Reshaping a minibinder for a YceI-like protein

How can a small helical protein grip a site where oily side chains lie among charged and polar ones, many of them on loops? It has to shield the greasy surfaces from water without stranding a charge or a hydrogen-bonding group. That is the problem posed by this target, a lipid/polyisoprenoid-binding YceI-like domain-containing protein from Flavobacteriaceae.

The target sequence is: MKKSFINLFAVLLIITVTTNGSAQKLITKTGNIKFQASMPTYEDVSAENKSVSAILEQSTGDFAALVLIKGFRFKTALMEEHFNENYMESEKFSKATLKGKISDLDVSKITNTSKNFTLKGDLTIHGKTKPVTLLVKVSKAANGVNINGSFEVKPEDFDIEIPNLVRKKIADKVKIEYNFSLIK

The 72-residue starting binder is: MSEREREIRAGVFILAFFLDKYMKPGRSVDEIVEDMMKDIRRYFRELGKPLDEEGERIAREAARGLVEEARQ

Co-folded model of the target and the binder:
Amino acid sequence: MKKSFINLFAVLLIITVTTNGSAQKLITKTGNIKFQASMPTYEDVSAENKSVSAILEQSTGDFAALVLIKGFRFKTALMEEHFNENYMESEKFSKATLKGKISDLDVSKITNTSKNFTLKGDLTIHGKTKPVTLLVKVSKAANGVNINGSFEVKPEDFDIEIPNLVRKKIADKVKIEYNFSLIK
Amino acid sequence: MSEREREIRAGVFILAFFLDKYMKPGRSVDEIVEDMMKDIRRYFRELGKPLDEEGERIAREAARGLVEEARQ
């Protein structure tokens, strides 16, 4: 009987500590990321992932996002198969991540008017990690904040080769757009 | 150039991101193009715009141009 009460007390203590820490976090599991490779013609190659996870620690500005590569959708299943198999090697490198910190963010002072902040962090794509500095836009949401913006990456910086068939005809950068509604 | 021909050529060019896998050493241009046509046909089927005989001729010509340019 003493063992059972001690175990229950330890479980309650763990839950209390966890919920206190979690009360300072804003989270999404339905974040949106779009990317497109610019082409000189009428049409771009683009994809969208609507199941991106992100977390913001309000007290520190610590920010993380996790992207499952197989969550990207293209116009056709053919394009999705080749993206995962031939470019991203998603069986081996299943996720992309951003881990960083948003400087000078006070969530209590965020309004409906978007304001710019600096995010510094480490971006991991295809098993390769690069430091990044991003300008992020933050605004008030019903139960938290919206974080959105865009940036460019060079696929070759992450050991993702641009195909020879298109190498001379496209830009060497891919535009990434993101939109996160983070809530308690 | 007709609007349809322009659309087919643009689709082949978009799809070229994914056709590079057929560019293996020691293969003829004809062999490479015929393998690419399998994916090109599938692409247009998945768009709901399957290629007819004229469309296949246009697509094959576009694919050949990409392969020949890439091998120069």
């Amino acid at each position: 009987m003493k063992k059972s009460f001690i175990n229950l007390f330890a479980v309650l203590l763990i839950i209390t500590v966890t919920t206190n820490g979690s009360a300072q976090k804003l989270i999404t599991k339905t974040g949106n990321i779009k990317f497109q490779a610019s082409m000189p013609t009428y049409e771009d190659v683009s994809a969208e992932n609507k199941s991106v996870s992100a977390i913001l620690e309000q007290s520190t500005g610590d920010f993380a996002a996790l992207v499952l590569i197989k969550g990207f959708r293209f116009k056709t299943a053919l394009m999705e198969e080749h993206f995962n198999e031939n470019y991203m090697e998603s069986e081996k490198f299943s996720k992309a991540t951003l881990k960083g910190k948003i400087s000078d963010l006070d969530v209590s002072k965020i309004t409906n008017t978007s304001k710019n902040f600096t995010l510094k962090g480490d971006l991991t794509i295809h098993g390769k990690t690069k430091p990044v500095t991003l300008l992020v836009k933050v605004s008030k949401a019903a139960n938290g904040v919206n974080i959105n913006g865009s940036f460019e990456v060079k696929p070759e910086d992450f050991d993702i080769e641009i195909p020879n068939l298109v190498r001379k005809k496209i830009a060497d950068k891919v535009k990434i757009e993101y939109n996160f509604s983070l809530i308690k | 150039m007709s609007e349809r021909e322009r659309e087919i050529r643009a689709g082949v060019f978009i799809l070229a991101f994914f056709l590079d896998k057929y560019m293996k050493p020691g293969r003829s241009v004809d062999e490479i193009v015929e393998d690419m046509m399998k994916d090109i046909r599938r692409y247009f089927r998945e768009l709901g715009k399957p290629l007819d005989e004229e469309g296949e001729r246009i697509a094959r010509e576009a694919a050949r141009g990409l392969v020949e340019e890439a091998r120069q």

Every structure and binding effect described here is a computational prediction, not a measurement. Each candidate is made from, and compared with, the best design so far, called the baseline.

The binder's Met36, on helix 2, rests against the target's Leu165. Is M36Y an improvement or a regression in predicted binding? A large improvement, and it becomes the baseline. Tyr36 has no steady target contact, but the binder's Ile14, Phe17 and Tyr43 gain packing on the target's Met79, Tyr87 and Leu78 respectively, while some other contacts lapse. The tyrosine may act indirectly, by changing how the helices sit.

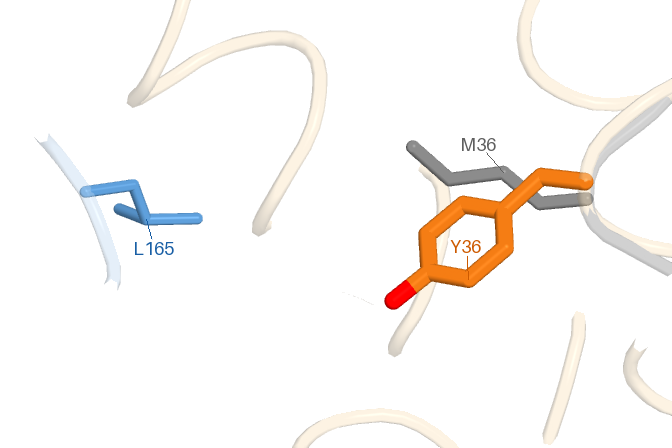
M36Y beside the target's Leu165, with the old side chain gray, the new one orange and the target residue blue. These views use one predicted model apiece and draw its polar contacts as dashes; some don't hold up in repeat predictions, and the text doesn't count them.

The binder's Lys21 touches and hydrogen-bonds to the target's His82, and its Leu47 lies against Thr76. Is K21N with L47E a good idea or a bad one? A bad one: predicted binding drops sharply, and the baseline stays. No reliable bound arrangement emerges. Shorter reach at 21 or a new charge at 47 could be responsible.

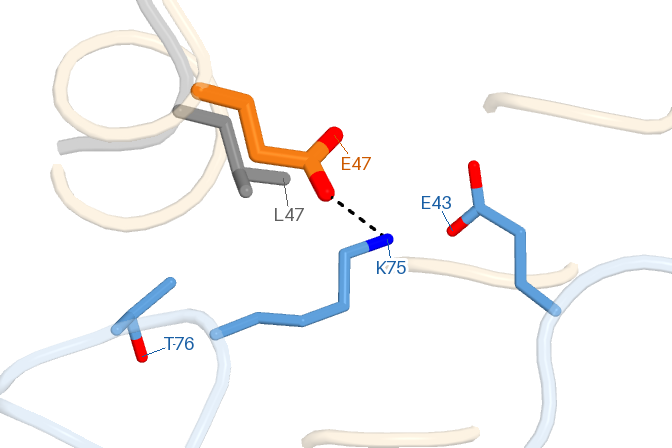
L47E with the target's Glu43, Lys75 and Thr76.

The binder's Asp20 meets the target's Pro163, while its Tyr43 covers Thr76, Leu78 and Met79. With D20E and Y43D, is the candidate expected to bind more tightly or more loosely? Far more loosely, so it is set aside. Its placement on the target is uncertain. Trading an aromatic ring for a small acid on a largely oily patch is a plausible cause, though neither mutation is tested alone.

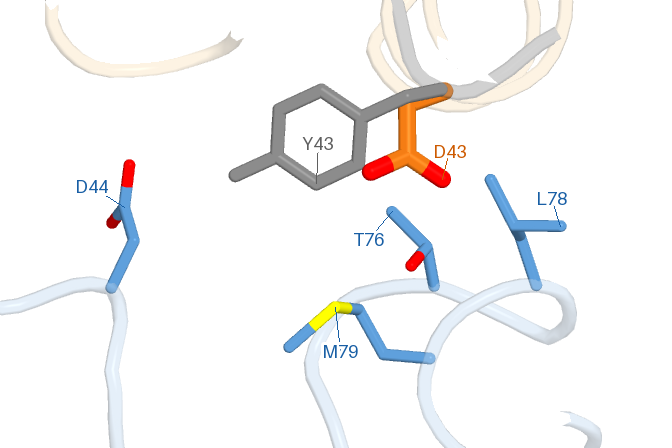
Y43D, laid onto the earlier design's pose, with the target's Asp44, Thr76, Leu78 and Met79.

The binder's Ile14 contacts the target's Val45 and Met79, its Lys21 bonds to His82, and its Glu46 touches Thr76 and Ala77 while hydrogen-bonding to the backbone of Ala77 and Leu78. Are I14V, K21Q and E46D together a gain or a loss? A large predicted loss, and none is kept. Val14 retains its partners and Gln21 its hydrogen bond, but Asp46 touches only Thr76, and the binder's Tyr43 leaves Leu78. Aspartate may be too short to reach the backbone at the start of that target helix, although the other mutations could contribute.

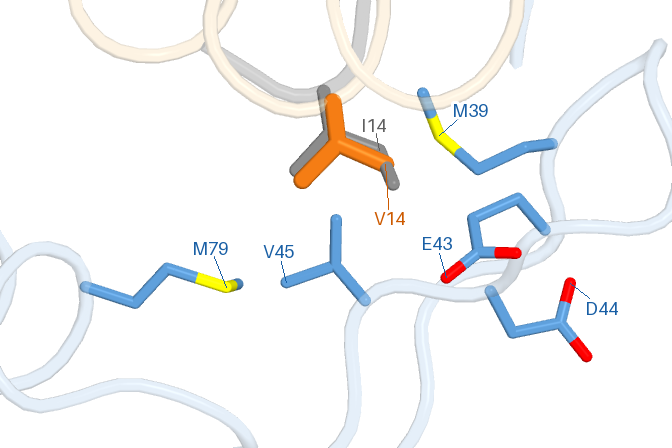
I14V with the target's Met39, Glu43, Asp44, Val45 and Met79.

The binder's Phe17 sits among the target's Val45, Tyr87, Ile162, Val166 and Ile170, and its Asp20 touches Pro163. Suppose F17L with D20R is claimed to make a better binder: does the prediction agree? It agrees, and this becomes the baseline. Leu17 contacts Met39, Tyr87 and Val166 and keeps the hydrogen bond from its backbone to Tyr87. Arg20 still touches Pro163 and engages the target's Glu161 through a salt bridge and a hydrogen bond to its backbone, while the binder's Lys21 loses its bond to His82. Either the leucine's fit or the new charge pair could explain the gain.

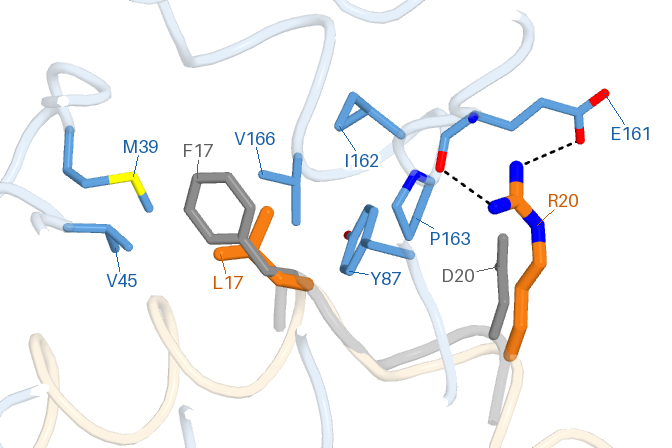
F17L and D20R with the target's Met39, Val45, Tyr87, Glu161, Ile162, Pro163 and Val166.

The binder's Asp39 leans on the target's Leu78 and hydrogen-bonds to His82. Is D39L a step forward or back? A long step back in computed binding, so aspartate stays. Leu39 touches both residues but cannot make the hydrogen bond, which suggests that His82 needs a polar partner here. The binder also loses Leu15's contact with Leu78 and Arg20's bond to the Glu161 backbone.

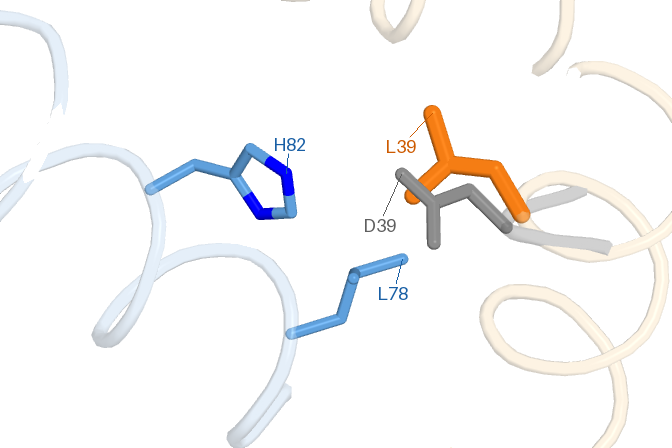
D39L with the target's Leu78 and His82.

The binder's Phe18 nestles against the target's Met79, His82 and Tyr87. What about F18W, good idea or bad? Bad, as modelled binding falls, and the baseline stands. Trp18 keeps Met79 and His82, exchanges Tyr87 for Asn86 and hydrogen-bonds to the His82 backbone, while the binder's Arg20 loses its bond to the Glu161 backbone. The larger ring may crowd this spot, costing more than its new bond repays.

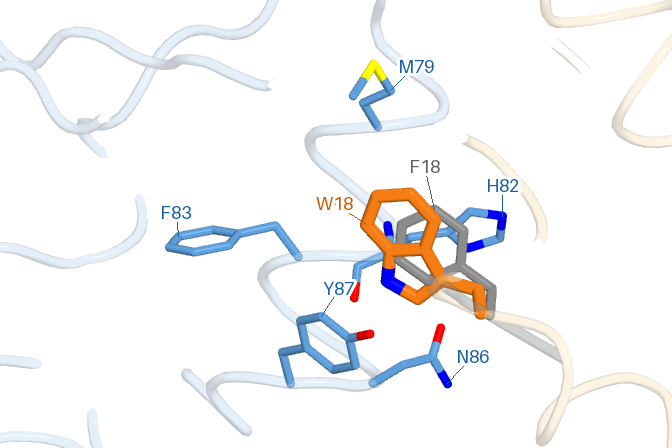
F18W with the target's Met79, His82, Phe83, Asn86 and Tyr87.

The binder's Glu3 grazes the target's Tyr42, its Phe13 lies among Met39, Pro40, Val166, Lys169 and Ile170, and its Arg42 touches Leu78 and forms a salt bridge with Glu81. Do E3A, F13Q and R42L tighten or loosen predicted binding? They loosen it greatly and are dropped. Ala3 has no lasting contact, Gln13 reaches only the target's Thr41, and Leu42 keeps Leu78 without the salt bridge. The binder's Tyr43 also slips off Leu78. Removing the ring from its hydrophobic surroundings probably matters, but the lost charge pair may too.

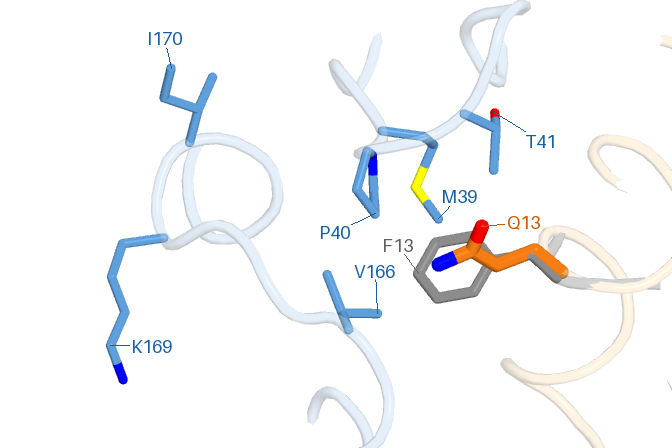
F13Q with the target's Met39, Pro40, Thr41, Val166, Lys169 and Ile170.

The binder's Arg71, on helix 3, makes no steady contact with the target. Does the claim that R71L binds better hold up in the prediction? No, the two come out about equal, and the baseline is unchanged. Leu71 also stays clear of the target, which probably explains the indifference.

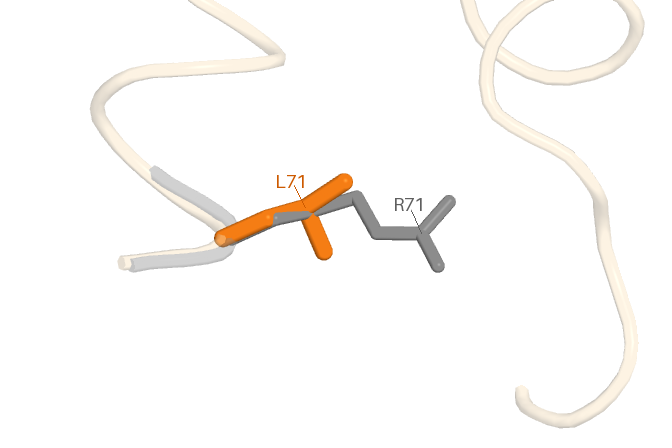
R71L, with no target residue close enough to be drawn.

The binder's Ala10 sits against the target's Thr41. Is A10H an improvement or a regression? A large predicted regression, so alanine remains. His10 contacts the target's Tyr42 instead, and the binder's Phe13 parts from Pro40. A ring in place of a methyl group may disturb the close fit against this target loop.

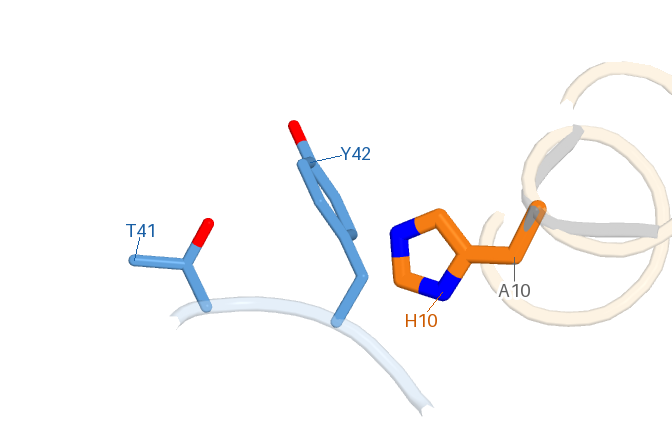
A10H with the target's Thr41 and Tyr42.

The binder's Phe13 spans the target's Met39, Pro40, Val166, Lys169 and Ile170, its Arg42 meets Leu78 and Glu81, and its Glu69 touches Leu165 and pairs with Lys169. Is combining F13S, R42E and E69Q a good move or a bad one? A bad one, with far weaker binding expected, and the baseline holds. The candidate cannot be placed with confidence. Chemistry suggests several possible costs: a missing ring, an acid facing Glu81 and a neutralized salt bridge.

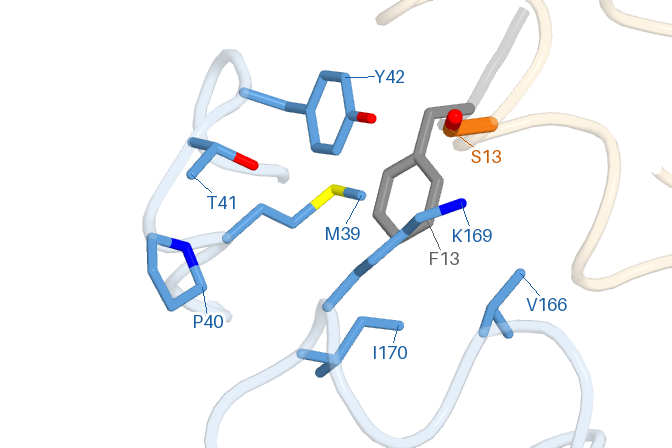
F13S with the target's Met39, Pro40, Thr41, Tyr42, Val166, Lys169 and Ile170.

The binder's Ala16 only brushes the target's Pro163 and Val166. Is the A16L candidate predicted to hold on more tightly or more loosely? More loosely, so it is not kept. Leu16 reaches the target's Leu165, Val166 and Lys169, but the binder's Phe13 loses Val166 and its Leu66 loses Leu165. The added bulk seems to displace its own neighbors.

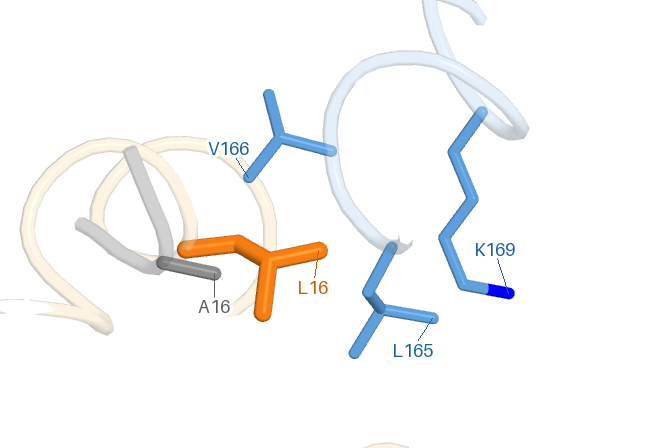
A16L with the target's Leu165, Val166 and Lys169.

The binder's Ile14 still lies on the target's Val45 and Met79. Is I14Y a gain or a loss? By the computation, a large loss, and isoleucine stays. Tyr14 has the same partners, so its own contacts do not explain the result. The binder's Tyr43 loses Met79 and its Arg20 loses the bond to the Glu161 backbone, hinting that the ring shifts the wider interface.

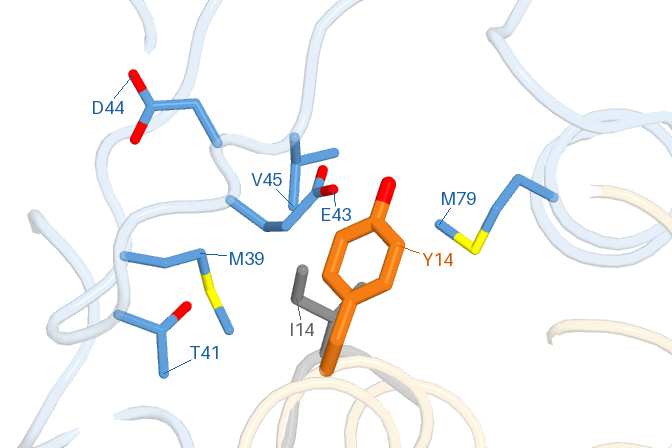
I14Y with the target's Met39, Thr41, Glu43, Asp44, Val45 and Met79.

The binder's Phe18 contacts the target's Met79, His82 and Tyr87, its Arg20 engages Glu161 and Pro163, and its Ile32 has no steady target partner. Would the prediction agree that F18A, R20N and I32V make a better binder? It would, and all three enter the baseline. Ala18 touches His82 and Asn86, and its backbone hydrogen-bonds to Tyr87. Asn20 merely skims Pro163, Val32 stays off the interface, and the binder's Lys21 and Tyr43 lose packing on His82 and Leu78 respectively. A small residue at 18 may let the helix settle closer, which fits tryptophan's poorer showing, but no mutation can take sole credit.

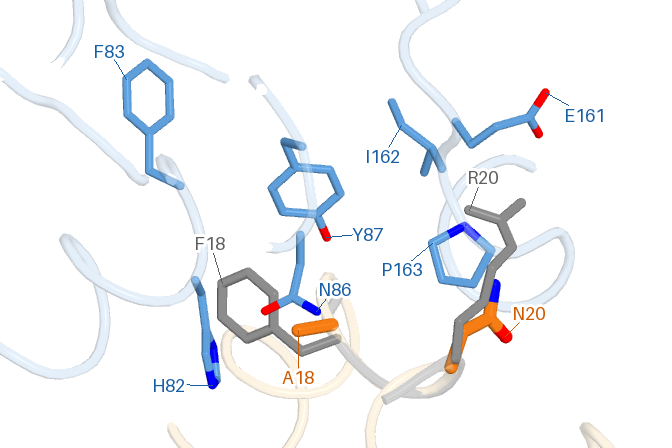
F18A and R20N with the target's His82, Phe83, Asn86, Tyr87, Glu161, Ile162 and Pro163.

The binder's Leu17 touches the target's Met39, Tyr87 and Val166, and its Lys21 again hydrogen-bonds to His82. Is L17G with K21H an improvement or a regression? A regression in predicted binding, and neither is kept. Gly17 scarcely reaches the target, and His21 rests on the target's Asn86. The bond from the binder's Ala18 to Tyr87 disappears, as does the salt bridge from its Glu69 to Lys169. Glycine probably leaves a gap and loosens the helix, though losing the lysine may also count.

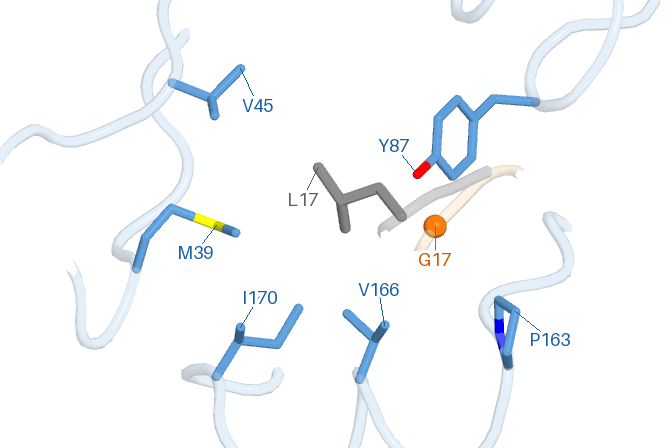
L17G with the target's Met39, Val45, Tyr87, Pro163, Val166 and Ile170.

Which design comes out best overall? The one carrying F17L, F18A, D20N, I32V and M36Y relative to the start. It is predicted to bind far better than the starting binder, with a confidently modelled interface.

Its sequence is: MSEREREIRAGVFILALALNKYMKPGRSVDEVVEDYMKDIRRYFRELGKPLDEEGERIAREAARGLVEEARQ

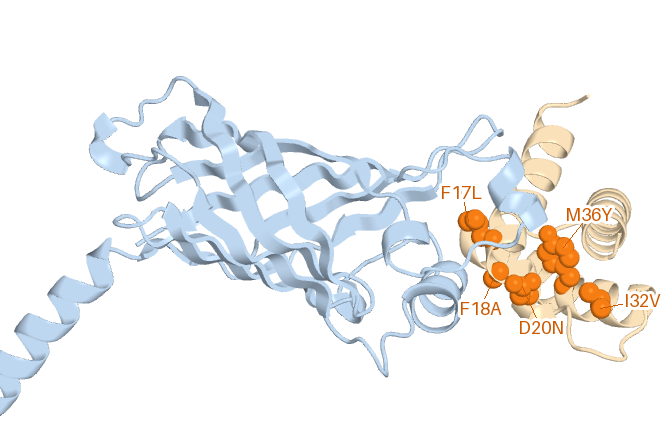
The whole final complex, with the target pale blue, the binder pale orange and the side chains that differ from the start as orange spheres.

What does this target want from a binder? On helix 1, the predictions favor a hydrophobic face of well-matched sizes: aromatic Phe13 between the target's Met39 and Ile170, Ile14 against Val45 and Met79, and Leu17 against Tyr87 and Val166. They favor small residues at binder positions 10, 16 and 18, with the backbone at 17 and 18 bonding to the target's Tyr87. A salt bridge from position 20 appears dispensable.

On helix 2, they favor Tyr43 over the target's Thr76 and Met79, flanked by polar groups of suitable reach: Asp39 for His82, Arg42 for Glu81 and Glu46 for the backbone of Ala77 and Leu78. Elsewhere, the binder's Lys21 and Glu69 partner His82 and Lys169. Of these, only Asp39 is tested alone. Tyrosine at binder position 36 is strongly favored despite having no steady target contact. The predictions argue against enlarging the closely fitted residues of helix 1, replacing Phe13 or Tyr43 with smaller polar side chains, and giving up Asp39's hydrogen bond for oily packing.